Fitting a nanobody to the strand edge of CheW

An exposed strand poses a mixed chemical problem: its backbone needs precisely placed hydrogen-bond partners, while its side chains may be greasy or charged. The target here, the chemotaxis protein CheW from Clostridia, presents such a surface beside a short helix. Everything said below about structures, binding and outcomes comes from computational predictions, with nothing measured.

Target sequence: MGNDLRQFVVFKLGDEEYGVDILQVKTIERIMNITRVPKAPKFVEGVINLRGEVVPVIDLRKRFDLPAKERTDSTRIIIVNVDSVTVGMIVDSASEVIHLSKEQIEAAPAIVGGIDSDYISGVGKIDERLLILLNLNKVLKSEELIQLENL

Starting nanobody: EVQLQASGGGFVQPGGSLRLSCAASGYAFSFHAMGWFRQAPGKEREFVSAIDSGSPPRTYYADSVKGRFTISRDNSKNTVYLQMNSLRAEDTATYYCAPVLLGSDEDLGGLYPYWGQGTQVTVSS

Backbone model:
Amino acid sequence: MGNDLRQFVVFKLGDEEYGVDILQVKTIERIMNITRVPKAPKFVEGVINLRGEVVPVIDLRKRFDLPAKERTDSTRIIIVNVDSVTVGMIVDSASEVIHLSKEQIEAAPAIVGGIDSDYISGVGKIDERLLILLNLNKVLKSEELIQLENL
Amino acid sequence: EVQLQASGGGFVQPGGSLRLSCAASGYAFSFHAMGWFRQAPGKEREFVSAIDSGSPPRTYYADSVKGRFTISRDNSKNTVYLQMNSLRAEDTATYYCAPVLLGSDEDLGGLYPYWGQGTQVTVSS
Repeated sequence: MGNDLRQFVVFKLGDEEYGVDILQVKTIERIMNITRVPKAPKFVEGVINLRGEVVPVIDLRKRFDLPAKERTDSTRIIIVNVDSVTVGMIVDSASEVIHLSKEQIEAAPAIVGGIDSDYISGVGKIDERLLILLNLNKVLKSEELIQLENL
Repeated sequence: EVQLQASGGGFVQPGGSLRLSCAASGYAFSFHAMGWFRQAPGKEREFVSAIDSGSPPRTYYADSVKGRFTISRDNSKNTVYLQMNSLRAEDTATYYCAPVLLGSDEDLGGLYPYWGQGTQVTVSS
């Protein structure tokens, strides 16, 4: 019972809901001016100035090979920490935090929501909703994390 | 395993002061904003104060405690503090600390379900 509960920040890409472990999330920001970085790796959208800290940003739709979508007032940047690297992730919306017991988390099938199962740590089930729980260390590989640090 | 240990509560007369401490472990404390919450018997937990992880950090207070409470943090000790002055009977509650999400959309409800043990503050004459 004790420490088996986990909290997730819930975000959307299209009609699909995703979860990222709240312990990896620093903050959630509204979309802001993203400065392109010349010669940055292609997966990098650019950088933002987060209260004096320069934070590289990626677009998760592009990362997951999803159709492009125009950014809206609901668009958010989720600021996360992956292996001590701070990075922003652009998502369609993010407005909810939930908790899940281990009974509510199931192993991911090989393909969930059209994305590679390597990115997925599990599928969370709450009421009639299914959440694709992300493994951020698989979404951003070690060499990509090194590239982000060198920006 | 995340552990959050609040302490420093006690029995105090109206107008008195207490200083609460919250030691945190099991996660990257200096990465997260931290908050204080309280719960009186029969009531829902309510937000009291928060402090972000910036340099200098920004602080936030519920209207009911503004001007009386001061939040601070010491990242070298993984500890957040709440200095409570001019205490009133309505401040009587169990006080809890937790990491929180702060940003452009404040109040996303980014609370951990793992609150740890709280510390009791009782203000009575």

Numbering is sequential along each chain and follows no antibody scheme. At the start, the binder's CDR1 loop lies against target Leu23, Val25, Lys26, Val80 and Asn81, its CDR2 approaches target Arg51, and its CDR3 follows the target strand from Thr27 to Arg30. Each design makes replacements in the binder and is compared with the running best from which it is built.

The first design is P113I, in CDR3, where the proline only grazes target Gln7 and His99. Predicted affinity rises, and this becomes the running best. Ile113 rests against target Gln7, probably because its branched side chain reaches a surface that the compact ring hardly does.

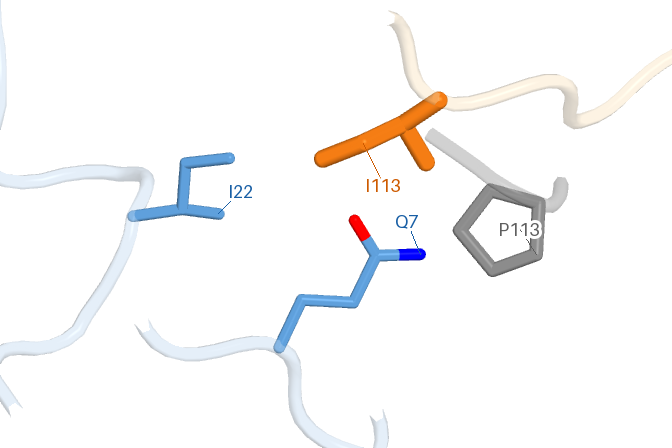
P113I near target Gln7 and Ile22, with the old binder overlaid on the new pose, the old side chain gray, the new one orange and target residues blue. The close-ups each come from a single predicted structure, whose polar contacts are dashed; the text counts only contacts that most of the models share.

L101Q replaces a CDR3 leucine that lies against target Ile22 and Val25. The result is a predicted loss, so leucine stays. The glutamine hydrogen-bonds to target Thr27 and the Val25 backbone, but these bonds may not repay the cost of stripping water from an amide and giving up nonpolar contact.

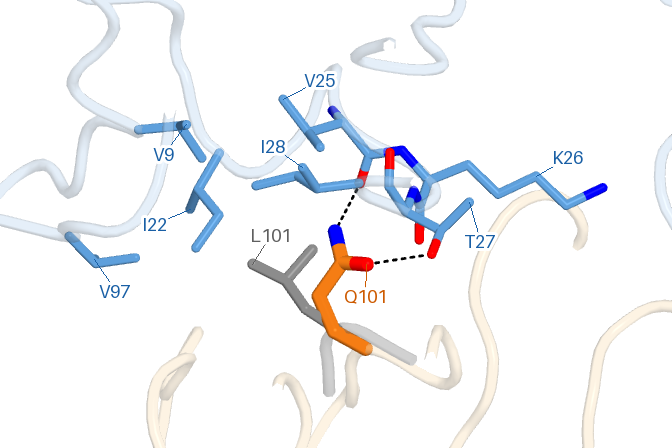
L101Q among target Ile22, Val25, Thr27 and Ile28.

F31K changes the CDR1 ring that touches target Lys26, Val80 and Asn81. The modelled interface deteriorates, and the replacement is dropped. Lysine keeps only the Asn81 contact, although binder Asp105 gains packing against target Arg76. A positive charge plausibly suits the neighborhood of target Lys26 less well than a hydrophobic group does.

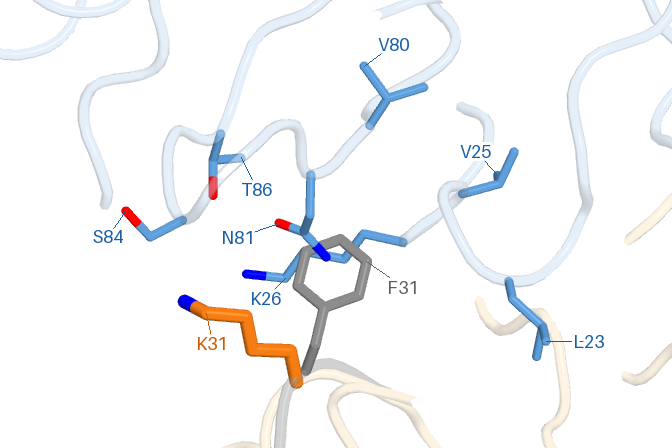
F31K beside target Lys26, Val80 and Asn81.

The next design combines H32Q, L102G, E106D and I113P. Binder His32 touches target Leu23 and bonds to its backbone, the Leu102 backbone bonds to target Thr27, Glu106 skims target Arg30, and Ile113 meets target Gln7. A large predicted loss rules the set out. The binder cannot be placed reliably, so there are no new contacts to explain it.

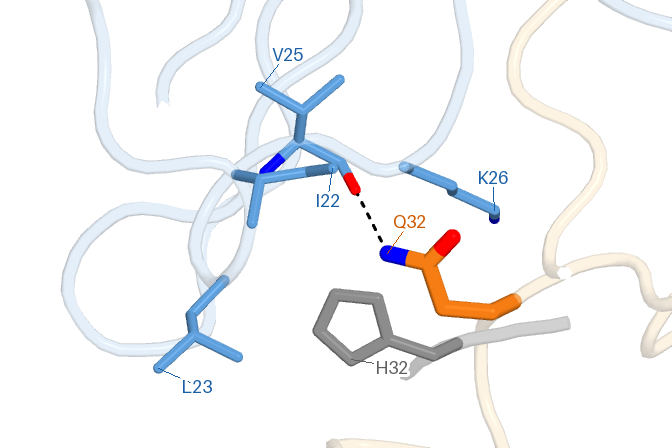
H32Q with target Ile22, Leu23, Val25 and Lys26.

G26M, F31S, R58E and L101D come together. Binder Gly26 has no stable contact, Phe31 covers target Lys26, Val80 and Asn81, Arg58 lies against the like-charged target Arg51, and Leu101 meets target Ile22 and Val25. Predicted affinity falls sharply, and the running best stands. No dependable pose emerges. Losing hydrophobic side chains may outweigh any relief of charge repulsion, but the effects cannot be separated.

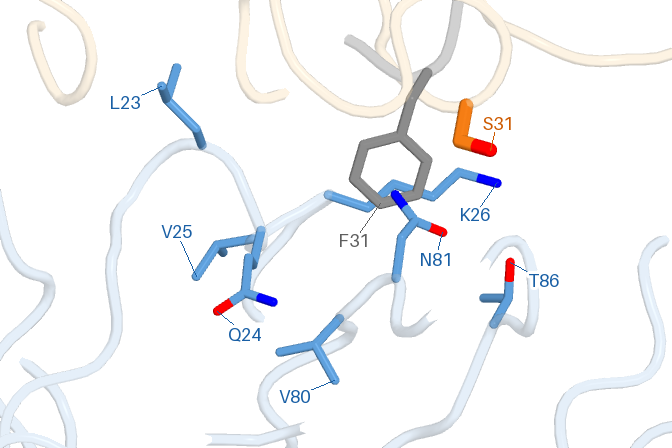
F31S near target Lys26, Val80 and Asn81.

Another design makes Y27N, R58H, L108Y and I113V. Binder Tyr27 touches target Leu23, Arg58 target Arg51, Leu108 target Ile28 and Ser95, and Ile113 target Gln7. The combination is predicted to impair binding and is discarded. Val113 shifts to target Ile22, while the other new residues find no lasting partners, which probably accounts for the decline.

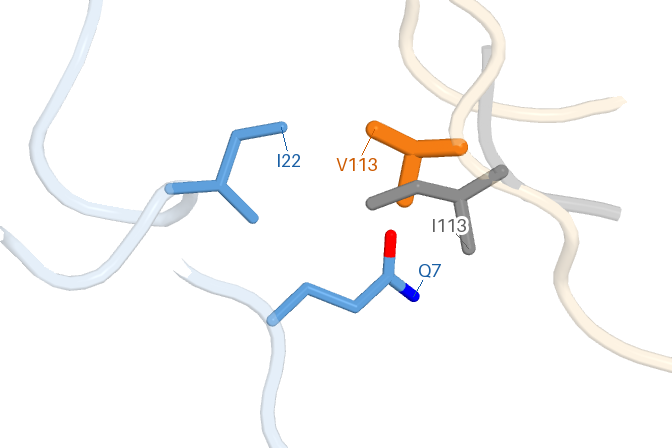
I113V with target Gln7 and Ile22.

F31Y, H32R, G103T and D105A span CDR1 and CDR3. Binder Phe31 and His32 hold the contacts described above, Gly103 brushes target Thr27 to Glu29, and Asp105 forms a salt bridge with target Arg76. The modelled interface deteriorates badly, and none is kept. Tyr31 retains only target Asn81, Arg32 bonds to the backbone of target Ile22 and Val25, and Thr103 meets target Ile28. The vanished salt bridge and thinner CDR1 packing are both plausible causes.

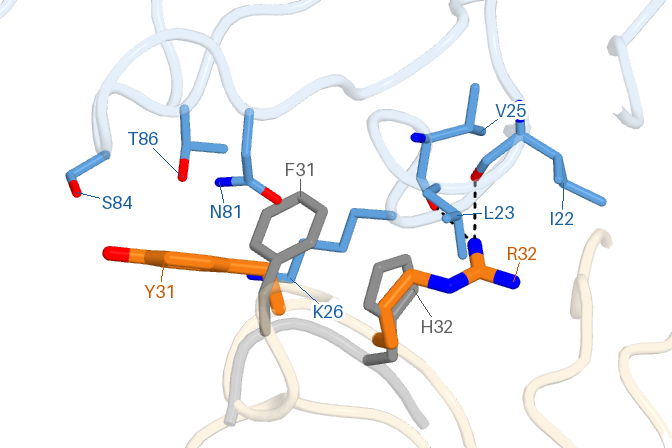
F31Y and H32R around target Ile22, Leu23, Val25 and Asn81.

L111P replaces a CDR3 leucine resting on target Val97. It brings a large predicted gain and joins the running best. Proline merely grazes target Gln7, so its own contacts do not explain this. Its ring restricts the backbone and may favor a loop shape that positions neighboring residues well.

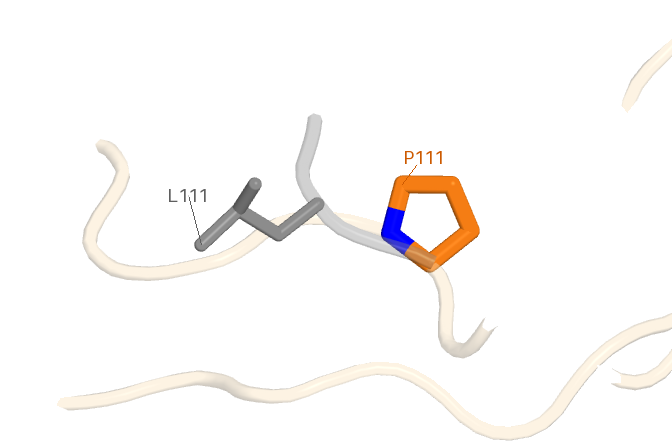
L111P, with the old binder overlaid on the new pose.

L108A shortens the CDR3 side chain that covers target Ile28. Predicted affinity falls steeply, so leucine remains. Alanine makes no consistent contact, binder Tyr27 and Tyr114 leave target Leu23, and binder Tyr112 loses its bond to the target Val25 backbone. Such distant effects suggest that the leucine anchors the loop.

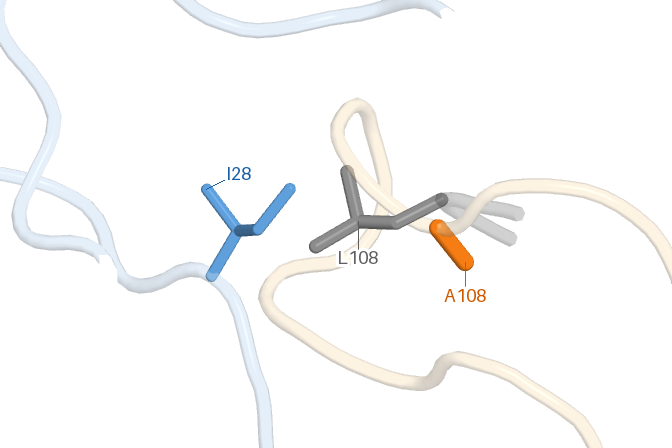
L108A beside target Ile28.

Y27F, S104V, L108D and P111L are tried as a group. Binder Tyr27 touches target Leu23, Ser104 bonds to the target Arg30 backbone, Leu108 covers target Ile28, and Pro111 skims target Gln7. The group is predicted to impair binding severely and is set aside. Phe27 keeps its contact, Val104 trades the hydrogen bond for packing against target Glu29 and Arg30, and Asp108 and Leu111 scarcely reach the target. Binder Asp52 gains a salt bridge to target Arg51, but the earlier single replacements suggest that losing Leu108 and Pro111 matters more.

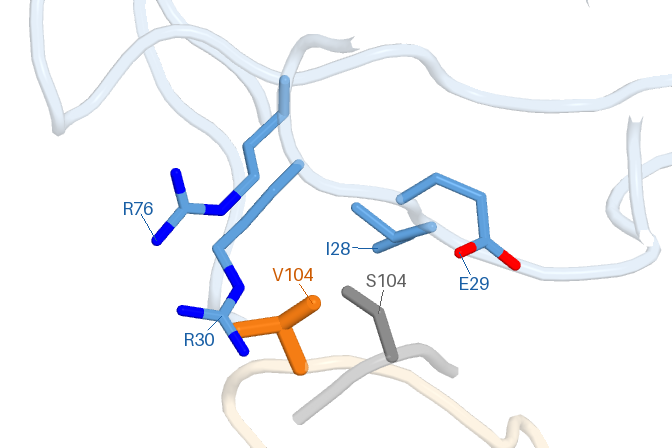
S104V with target Ile28, Glu29, Arg30 and Arg76.

H32W changes the CDR1 histidine, which now leans on target Leu23 and bonds to the backbone of target Leu23 and Val25. The predicted loss is large, and histidine is retained. Tryptophan preserves the packing without those hydrogen bonds, probably because its bulky ring cannot present a polar group in the same place.

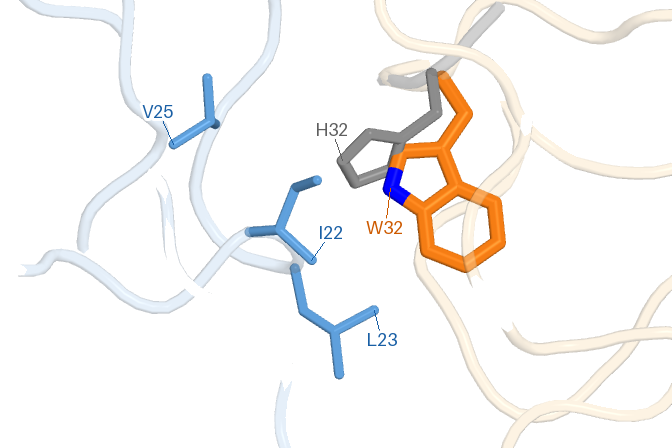
H32W against target Ile22, Leu23 and Val25.

F31D, R58K, L101R and I113Y follow. Binder Phe31 covers target Val25, Lys26, Val80 and Asn81, Arg58 adjoins target Arg51, and Leu101 touches target Thr27. Binder Ile113 lies against target Leu5 and Gln7, bonding to the latter through its own backbone. Predicted affinity falls a long way, leaving the running best unchanged. The pose is too uncertain to read, though putting charges at hydrophobic positions is a reasonable suspect.

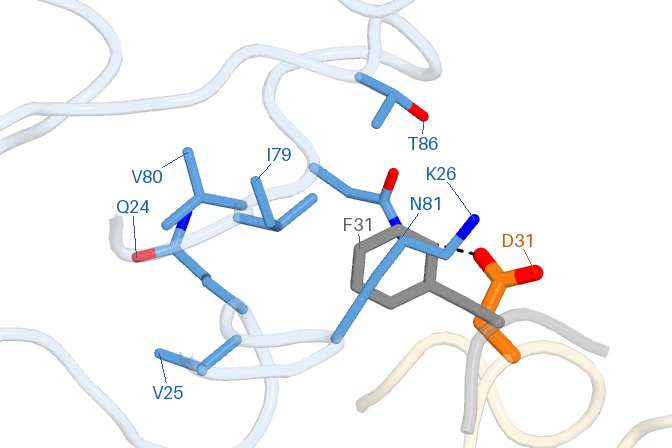
F31D near target Val25, Lys26, Val80 and Asn81.

H32Q now appears alone, replacing the ring that touches target Leu23 and bonds to the nearby backbone. The modelled interface deteriorates, so the design is dropped. Glutamine keeps the bonds to target Leu23 and Val25 but loses the packing, the reverse of tryptophan. Histidine seems to suit the site because it does both jobs.

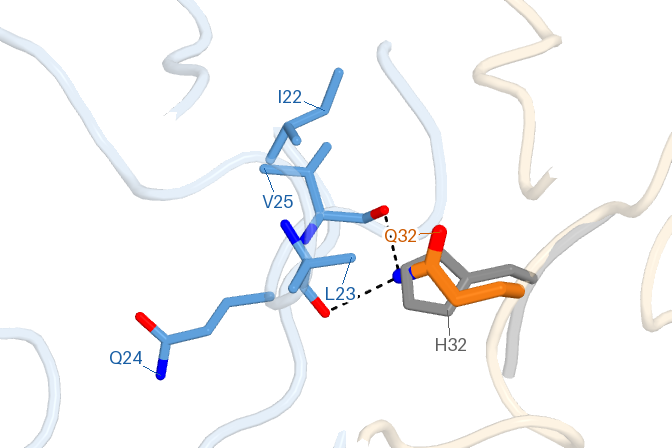
H32Q beside target Leu23, Gln24 and Val25.

I113P on its own removes the isoleucine that touches target Leu5 and Gln7 and makes a backbone bond to Gln7. This is predicted to impair binding greatly, and isoleucine stays. Proline retains the packing but loses the bond, plausibly because it has no backbone NH. Binder Tyr112 also loses its bond to target Val25.

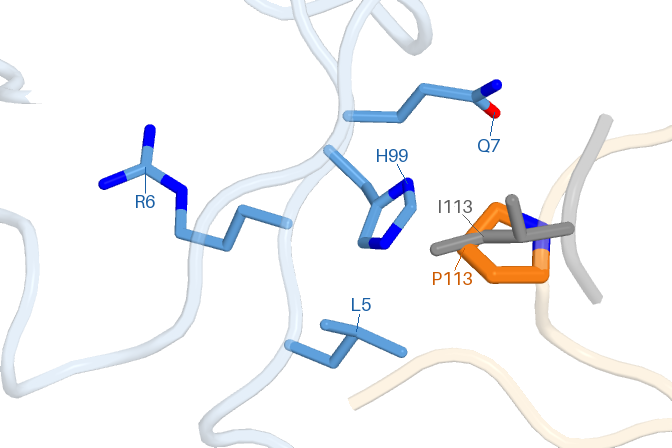
I113P with target Leu5, Arg6, Gln7 and His99.

Y27M, A28T, F31I and E106P arrive together. Binder Tyr27 touches target Leu23, Ala28 skims target Asn81, Phe31 covers target Val25, Lys26, Val80 and Asn81, and Glu106 has no regular partner. Predicted affinity rises, and all four are carried forward. Ile31 sits against target Gln24 and Asn81, while Met27, Thr28 and Pro106 only brush target Leu23, Asn81 and Arg30, respectively. These contacts do not explain the gain. Proline may stiffen CDR3, but no replacement can be credited individually.

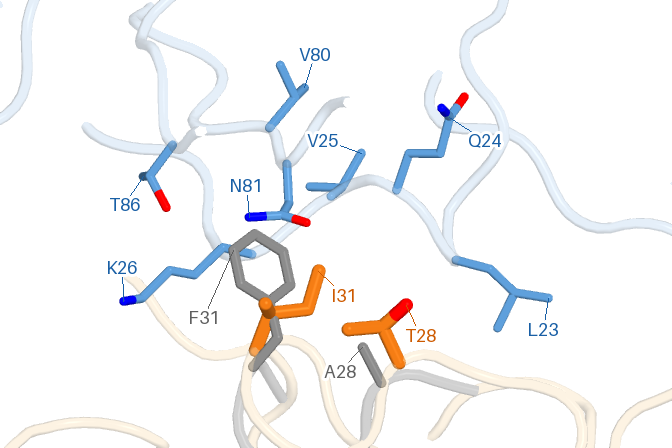
F31I and A28T near target Leu23, Gln24 and Asn81.

Y114Q replaces a CDR3 ring lying against target Leu23. A large predicted loss follows, so tyrosine is kept. Glutamine finds no stable partner, and binder Ile113 loses its packing against target Leu5 and Gln7, suggesting that the ring also steadies its neighbor.

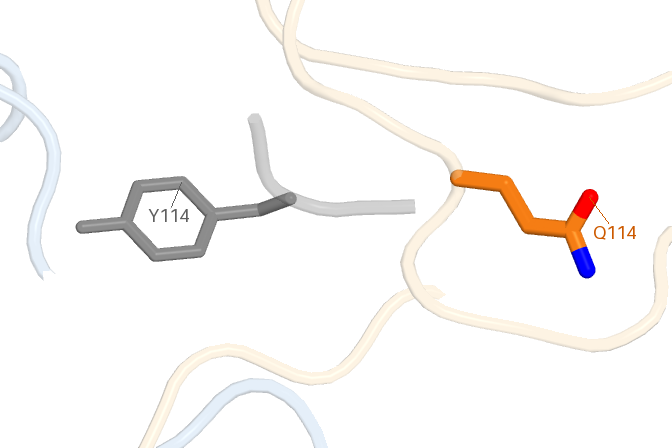
Y114Q, with the old binder overlaid on the new pose.

I113M puts an unbranched side chain where isoleucine meets target Leu5 and Gln7. The modelled interface deteriorates markedly, and the running best holds. Methionine keeps the backbone bond and packing with target Gln7 but exchanges target Leu5 for His99, while binder Tyr112 loses contact with target Leu23. Side-chain shape therefore appears to matter here alongside the backbone bond.

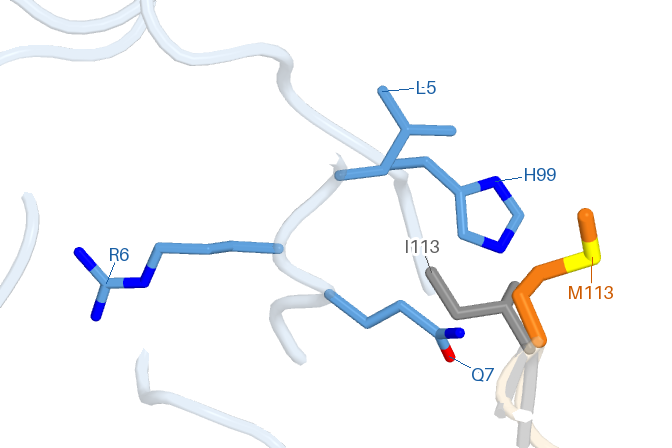
I113M among target Leu5, Gln7 and His99.

The overall best design carries Y27M, A28T, F31I, E106P, L111P and P113I. It shows a large predicted gain over the start, and its interface is modelled with confidence.

Final sequence: EVQLQASGGGFVQPGGSLRLSCAASGMTFSIHAMGWFRQAPGKEREFVSAIDSGSPPRTYYADSVKGRFTISRDNSKNTVYLQMNSLRAEDTATYYCAPVLLGSDPDLGGPYIYWGQGTQVTVSS

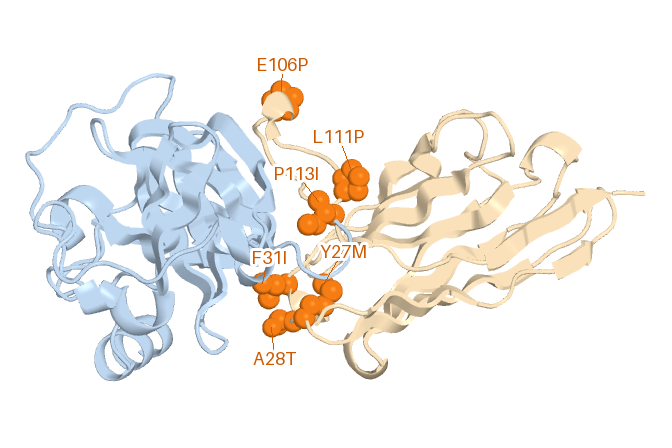
The whole final complex, with the target pale blue, the binder pale orange and side chains that differ from the start as orange spheres.

The predictions favor a binder that combines backbone hydrogen bonds with well-fitted nonpolar packing. On the binder, the best-supported choices are histidine at 32 for target Leu23 and the adjacent backbone, leucine at 108 over target Ile28, isoleucine at 113 against target Leu5 and Gln7, and tyrosine at 114 on target Leu23. Proline at 111 is strongly favored, probably for loop shape. In the final model, binder Leu102 and Ser104 also bond along the target strand, Asp105 pairs with target Arg76, and Tyr112 engages target Ile22, Leu23 and Val25, though none of these is tested alone.

The predictions also favor keeping binder positions 31 and 101 hydrophobic. They argue against charged or strongly polar groups there, against shrinking Leu108 or removing the ring at 114, against proline or methionine at 113, and against a residue at 32 that supplies only packing or only hydrogen bonds.